Client: My target is a bacterial VOC domain-containing protein: MGAHVIHFEVVGKDGPALQSFYSKVFDWTLDTNNPGGYGMYRPGDGEGIAGGIGASQDGGPGHVTFYVHAEDPEATLRRVEAAGGRVLMPLTEIAPETTIALFADPEGHVVGLM

The starting nanobody is: QVQLQESGGGLVQAGGSLRLSCAASGTTFKIPVMGWYRQAPGKEREFVAAINRVGRTRYADSVKGRFTISRDNAKNTVYLQMNSLKPEDTAVYYCAVEFGGWSGAFSKTYWGQGTQVTVSS

Backbone model:
């Protein structure tokens, strides 16, 4: 069975403005009750992919991306390189008990892996 | 294990000021977001203020203009200066730190044990 997309993400400079945009356009309800104000979207019962809309917290430019869950992230990163992609950030603990990696596809699009 | 130590709570008369502090220890990670929540008796915990590593702040509407959040990155410490206190500000104030950095999706929030703030009329 193939790996699943588990989360989409839109990060920009003005989180509240982006959150307002997506909420108005798609009638989303975003849960922003967290210190960073990241707006969590959960699809209704049955269908869709969960995701979030927020602001860059480290001064960076932001991104639009998605995260794939892999049973063996290290093996997946080797497959990425063999297939013409590039590892941008190896598996890295970004919070206690939370590890992600970032890679670029052959055209430079950044994708998350966990 | 991340540990949060709050201090600075207490009893104060309306119109007075308090300064809360919270030091984070037990981690070598840079902490992207630090902040404060509060919970009054019989109410849900509510957001008060947050500040990221580059100094960008967020405030609840109920405290804007009266409270100021700041942080010292070298000490992993966040502060809340609370001025013009009202009886409605009476609550247990909880320190919060959030890891995650580049991604908001997989951030994790750690909470302090809380410090009581009581504002008398």
């Amino acid at each position: 069975m193939g790996a699943h997309v588990i989360h989409f993400e839109v990060v920009g400079k003005d989180g509240p403005a982006l959150q307002s945009f997506y909420s108005k356009v798609f009638d989303w309800t975003l849960d922003t009750n967290n210190p960073g104000g990241y707006g969590m979207y959960r699809p209704g019962d049955g269908e869709g992919i969960a995701g979030g809309i927020g602001a860059s917290q480290d001064g960076g430019p932001g991104h639009v991306t998605f995260y794939v869950h892999a049973e063996d992230p290290e093996a997946t990163l080797r497959r990425v390189e063999a297939a013409g992609g590039r590892v941008l950030m190896p598996l890295t603990e970004i919070a206690p008990e939370t590890t992600i990696a970032l890679f670029a596809d052959p055209e430079g699009h950044v994708v998350g892996l966990m | 294990q991340v540990q949060l130590q709050e201090s600075g709570g207490g009893l104060v008369q309306a119109g007075g000021s308090l300064r809360l502090s919270c030091a984070a220890s037990g981690t070598t990670f840079k902490i992207p977001v630090m902040g404060w929540y509060r919970q009054a008796p019989g109410k849900e915990r509510e957001f008060v203020a947050a500040i990221n590593r580059v100094g960008r702040t967020r405030y609840a509407d109920s405290v804007k203009g009266r409270f100021t959040i700041s942080r010292d990155n070298a000490k992993n410490t966040v502060y809340l200066q609370m001025n013009s206190l009202k009886p409605e500000d009476t609550a247990v104030y909880y320190c919060a730190v959030e890891f995650g950095g580049w991604s908001g999706a997989f951030s994790k929030t750690y909470w302090g044990q809380g410090t009581q703030v009581t504002v008398s009329s």

Where does it sit?

Consultant: It covers target strands bearing H7, E9, H63, Y67 and I94, and loops including N33 to Y38 and S56 to G59. CDR3 supplies much of the contact, alongside CDR1, CDR2 and framework Y37. Numbering runs sequentially along each chain, without an antibody scheme. All structures and binding outcomes here are predictions from modeling, not measurements.

Client: What does F29->I do? In CDR1, F29 rests against target E93, I94, A95 and P96.

Consultant: It is predicted to stabilize the complex and becomes the incumbent, the design to beat. Isoleucine covers much the same stretch, while binder R56 loses a hydrogen bond and K108 a salt bridge. The contacts don't explain the gain.

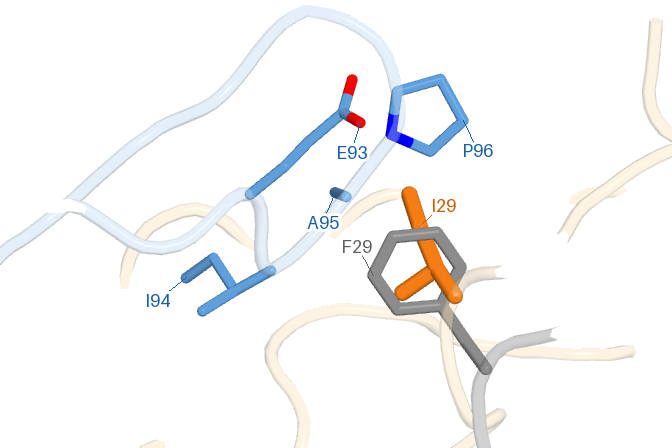
F29->I beside target E93 to P96, with the old side chain gray, the new one orange and target residues blue. These views use one predicted model apiece and draw its polar contacts as dashes; a bond that most other predictions lack is treated as absent in the text.

Client: And P32->N/V33->W, also in CDR1? P32 grazes target Q57, and V33 lies against target P35 and G36.

Consultant: Predicted binding is improved, so both carry forward. The new residues keep the same partners, and binder Y37 gains contact with target N34. Removing proline may relax the loop, or tryptophan may cover more surface, but their effects can't be separated.

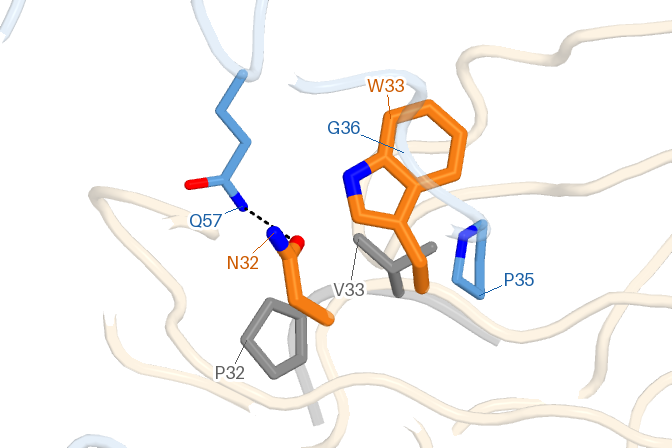
P32->N/V33->W with target P35, G36 and Q57.

Client: What about N32->Q/W33->Y? N32 skims target Q57, and W33 covers target P35 and G36.

Consultant: This variant underperforms in silico. Glutamine hydrogen-bonds to Q57 and tyrosine keeps tryptophan's partners, but binder V54 leaves target D58. The added bond may come at the expense of neighboring fit.

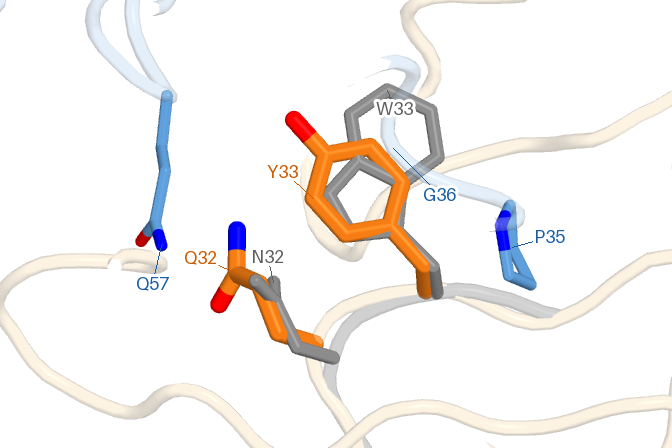
N32->Q/W33->Y with target P35, G36 and Q57.

Client: How does I29->Y fare, where isoleucine lines target E93 to P96?

Consultant: Predicted binding is unchanged, and I29 stays. Tyrosine keeps those contacts and adds a hydrogen bond to E93, which may merely replace one with water. Aromatic rings are apparently not excluded here.

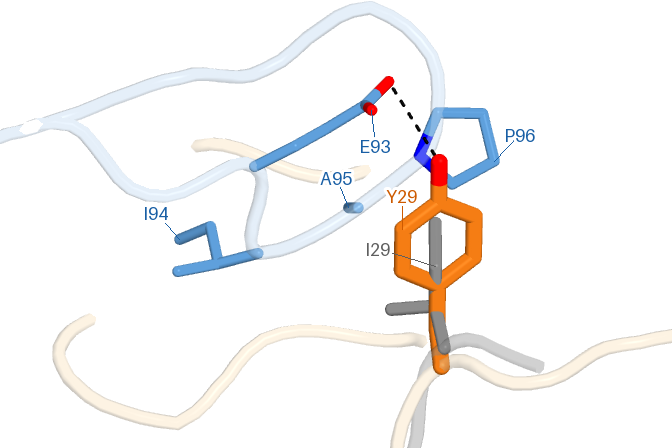
I29->Y with target E93 to P96.

Client: In CDR3, A105 touches target H7 and Y38. What happens with A105->L?

Consultant: It is predicted to be harmless, without displacing the incumbent. Leucine keeps H7 and exchanges Y38 for target M114, perhaps an even trade of nonpolar contact.

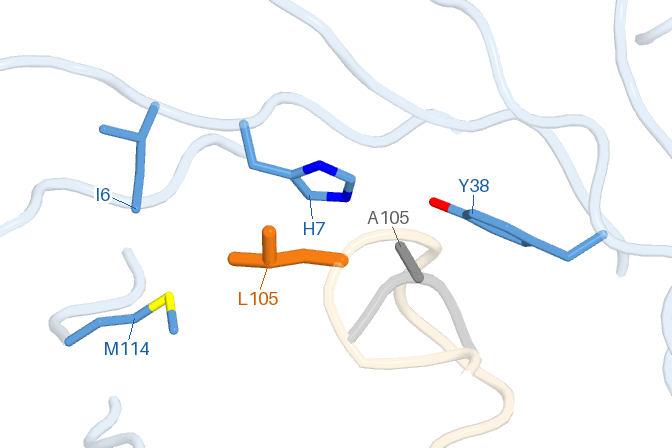
A105->L with target I6, H7, Y38 and M114.

Client: And T109->F? That CDR3 threonine leans on target P35.

Consultant: Expected affinity stays about level, so threonine remains. The ring touches target N34 as well as P35, but binder Y37 loses its hydrogen bond to target N33 and some contact with N34. Gains and losses may cancel.

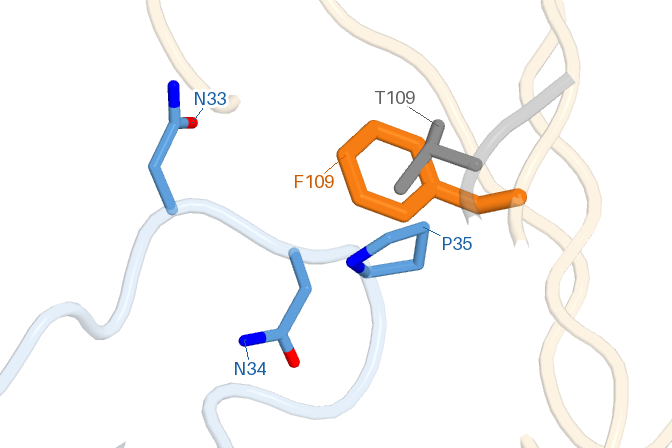
T109->F with target N33, N34 and P35.

Client: What about A105->M, again replacing the alanine beside target H7 and Y38?

Consultant: It ties the incumbent in silico and isn't kept. Methionine gives up Y38 and reaches target H7, Y67 and I100. As with leucine, there seems to be room for nonpolar bulk but little reward.

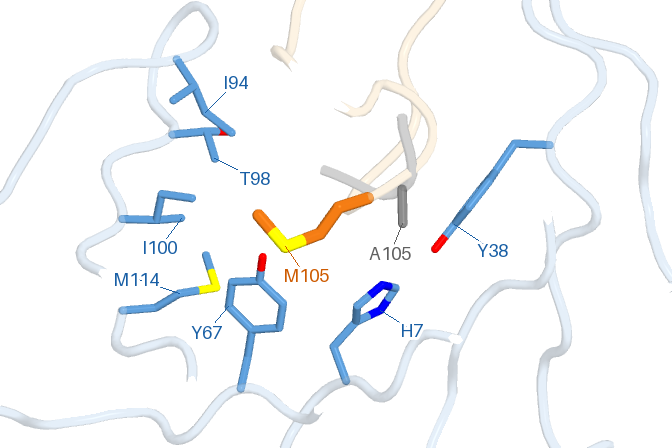
A105->M with target H7, Y38, Y67, I100 and M114.

Client: How about E98->D/W102->Y in CDR3? E98 touches target P35 and hydrogen-bonds to the G36 backbone, while W102 contacts target H63, Y67 and L102.

Consultant: Predicted binding hardly moves, and the incumbent stands. The shorter aspartate keeps P35 but loses the bond, and tyrosine shifts to target M89 and I100. That alternative nonpolar surface may compensate.

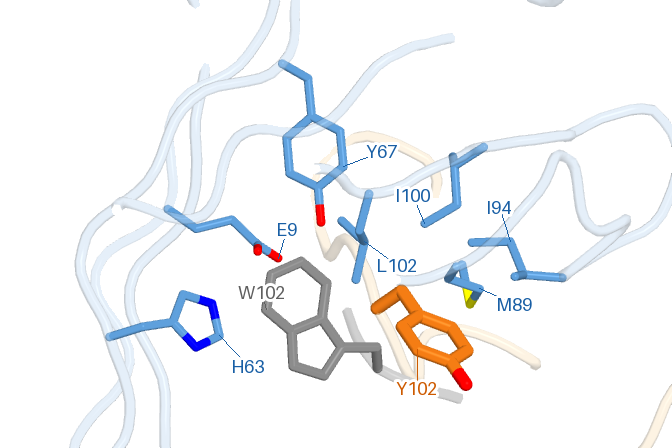
W102->Y with target H63, Y67, M89, I100 and L102.

Client: S103 in CDR3 hydrogen-bonds to target E9. What does S103->D do?

Consultant: The substitution is predicted to be neutral and is set aside. Aspartate leaves E9, touches target S56 and hydrogen-bonds to the target's Q57 backbone. These contacts may offset both the lost bond and the nearby negative charge of target D58.

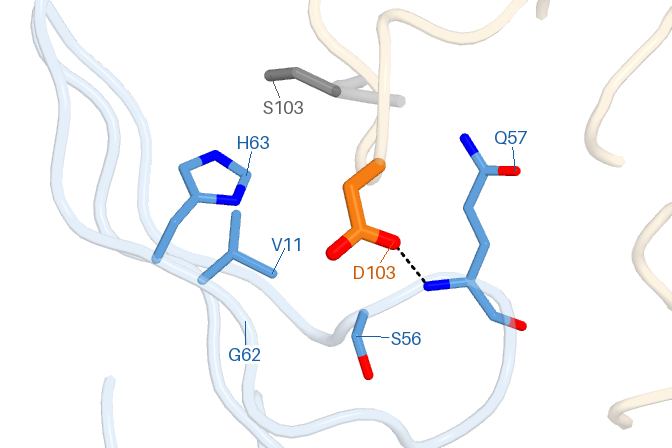
S103->D with target S56, Q57 and H63, the old binder overlaid on the new pose.

Client: And F99->L? This CDR3 ring sits against target A95 and P96.

Consultant: It is expected to enhance affinity and joins the incumbent. Leucine keeps only A95, but the rest of the loop adjusts: binder S103 bonds to target Q57, A105 meets target Y67, and F106 trades target T98 for I6. The smaller side chain may let CDR3 settle better against the strands.

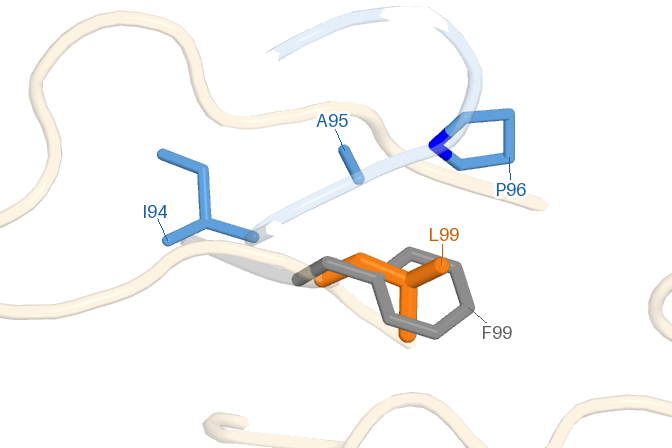
F99->L with target I94, A95 and P96.

Client: What about L99->Q/S103->T? L99 touches target A95, and S103 hydrogen-bonds to target E9 and Q57.

Consultant: The pair is predicted to destabilize the complex. Glutamine keeps A95, while threonine touches target E9 and Y38 without either hydrogen bond. Binder W102 also slips from target H63 and V110. Either substitution could be disturbing the loop.

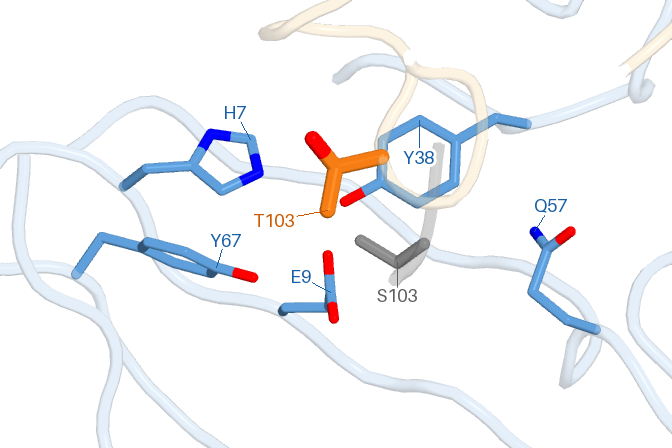
S103->T with target H7, E9, Y38, Q57 and Y67.

Client: How does F106->T/K108->R do in CDR3? F106 nestles among target I6, H7, Y67 and M114. K108 touches target A95 and bonds to the P96 backbone.

Consultant: Predicted binding is sharply reduced. Threonine meets target I94, T98 and I100 instead, and arginine only brushes A95 and P96. Removing a large ring from a largely nonpolar patch is a plausible cause, though the lost lysine bond may contribute.

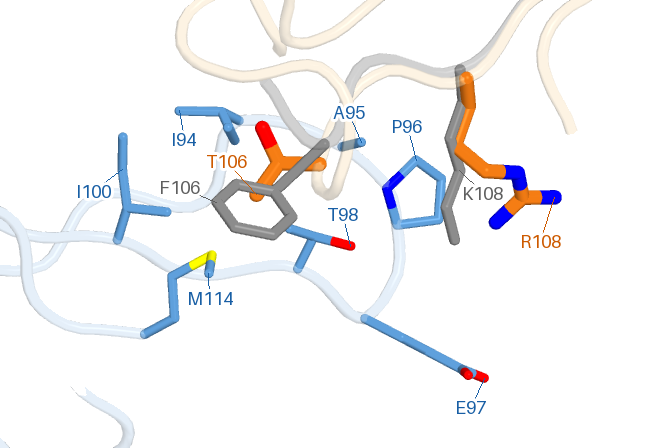
F106->T/K108->R with target I94, A95, P96, T98, I100 and M114.

Client: In CDR2, R58 hydrogen-bonds to the target's P35 backbone and lies against G36. What about R58->S?

Consultant: That is predicted to be harmful. Serine makes no lasting target contact, probably because it is too short to reach the backbone that arginine engages.

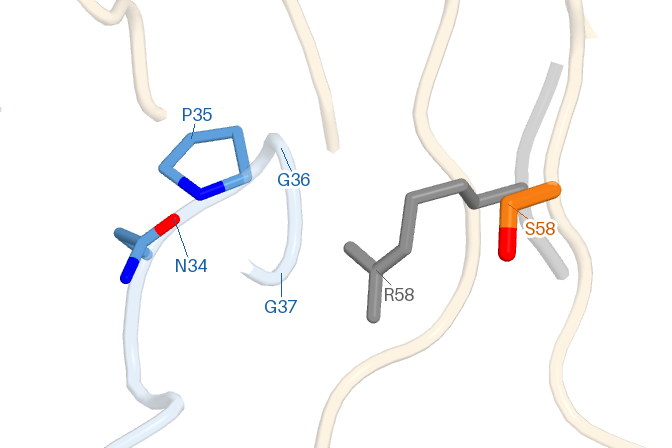
R58->S with target N34 to G37.

Client: And S103->A/F106->S? S103 bonds to target E9 and Q57, and F106 contacts target I6, H7, Y67 and M114.

Consultant: These are expected to reduce affinity. Alanine touches target Y67 but forms neither bond, serine only grazes target T98, and binder W102 loses target H63, L102 and V110. Shrinking F106 is again suspect, but it is not the only change.

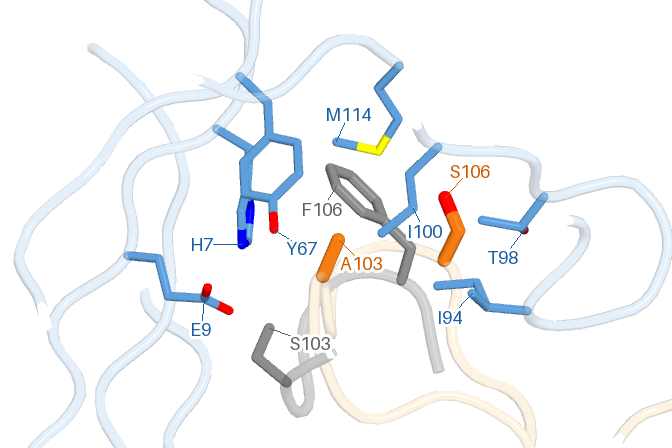
S103->A/F106->S with target H7, E9, Y67, T98 and M114.

Client: What of W102->L/A105->D? W102 rests on target H63, L102 and V110, and A105 on target H7 and Y67.

Consultant: The variant underperforms badly in silico. Leucine makes only glancing contact with target Q57 and M89, and aspartate moves to target Y38 and M40. Lost aromatic surface, a charge among nonpolar neighbors, or both could be responsible.

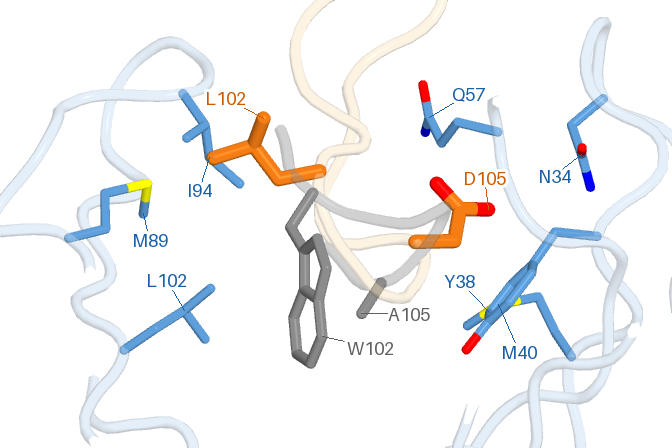
W102->L/A105->D with target Y38, M40, Q57, M89 and L102.

Client: How about L99->R/G104->R? L99 contacts target A95, and G104 lightly touches target Y38 and Q57.

Consultant: Predicted binding is reduced. R99 bonds to the target backbone at E93 and I94, while R104 bonds to target E9 and A55 and touches V11, Y38 and Q57. However, binder I29 loses target E93 to A95. The long side chains may gain their contacts by displacing existing ones.

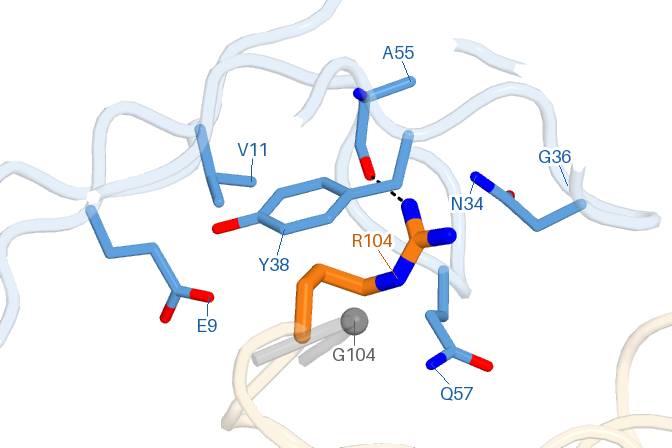
G104->R with target E9, V11, Y38, A55 and Q57.

Client: G100 in CDR3 makes a backbone-to-backbone hydrogen bond with target I94. What does G100->D do?

Consultant: It is predicted to destabilize the complex severely. Aspartate loses that bond and scarcely reaches I94. Binder E98 also loses its bond to target G36, A105 leaves target Y67, and F106 leaves target I6. Glycine probably allows a close approach or backbone shape that aspartate cannot.

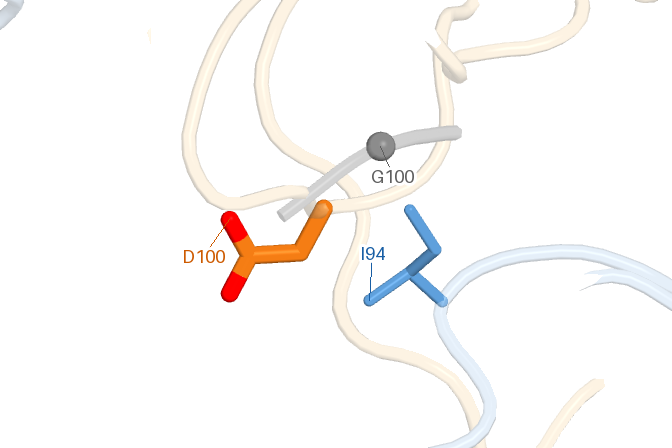
G100->D with target I94.

Client: And N32->S/W33->V? In the incumbent, N32 hydrogen-bonds to target Q57, and W33 covers target P35 and G36.

Consultant: Expected affinity is essentially the same, so the incumbent stays. Serine has no persistent contact, while valine still meets P35 and G36. Neither the asparagine's bond nor the large ring seems essential. The earlier gain may owe something to removing proline, though no variant isolates that.

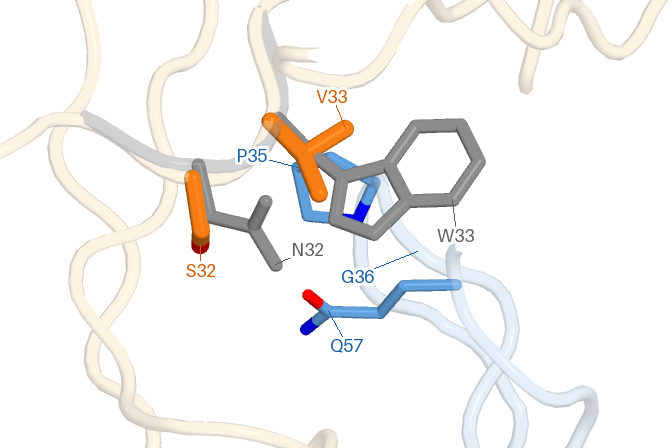
N32->S/W33->V with target P35, G36 and Q57.

Client: Which design comes out best overall?

Consultant: The one carrying F29->I/P32->N/V33->W/F99->L. Its predicted binding is far better than the starting nanobody's, and its interface is modeled with confidence.

Its sequence is: QVQLQESGGGLVQAGGSLRLSCAASGTTIKINWMGWYRQAPGKEREFVAAINRVGRTRYADSVKGRFTISRDNAKNTVYLQMNSLKPEDTAVYYCAVELGGWSGAFSKTYWGQGTQVTVSS

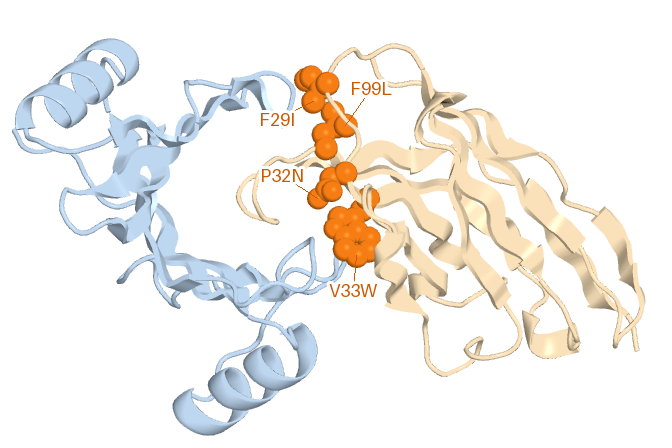
The whole final complex, with the target pale blue, the binder pale orange and side chains that differ from the start as orange spheres.

Client: So what does this target want from a binder?

Consultant: The predictions favor a closely fitted CDR3 supported by contacts to the target's backbone. Single substitutions support glycine at binder position 100 beside target I94, a long hydrogen-bond donor like R58 reaching target P35, and leucine over phenylalanine at 99. Isoleucine suits 29, with tyrosine comparable.

Paired substitutions suggest, less certainly, keeping aromatic side chains at binder 102 and 106 against the target's strands, and lysine at 108. Serine or aspartate serves at 103, and alanine, leucine or methionine at 105. Positions 32 and 33 accept asparagine with tryptophan, or serine with valine.

The predictions argue against aspartate at 100, shortening R58, and combinations that shrink F106, pair L102 with D105, or put arginine at both 99 and 104. An extra hydrogen bond or more bulk does not by itself improve predicted binding, so check what each substitution costs its neighbors.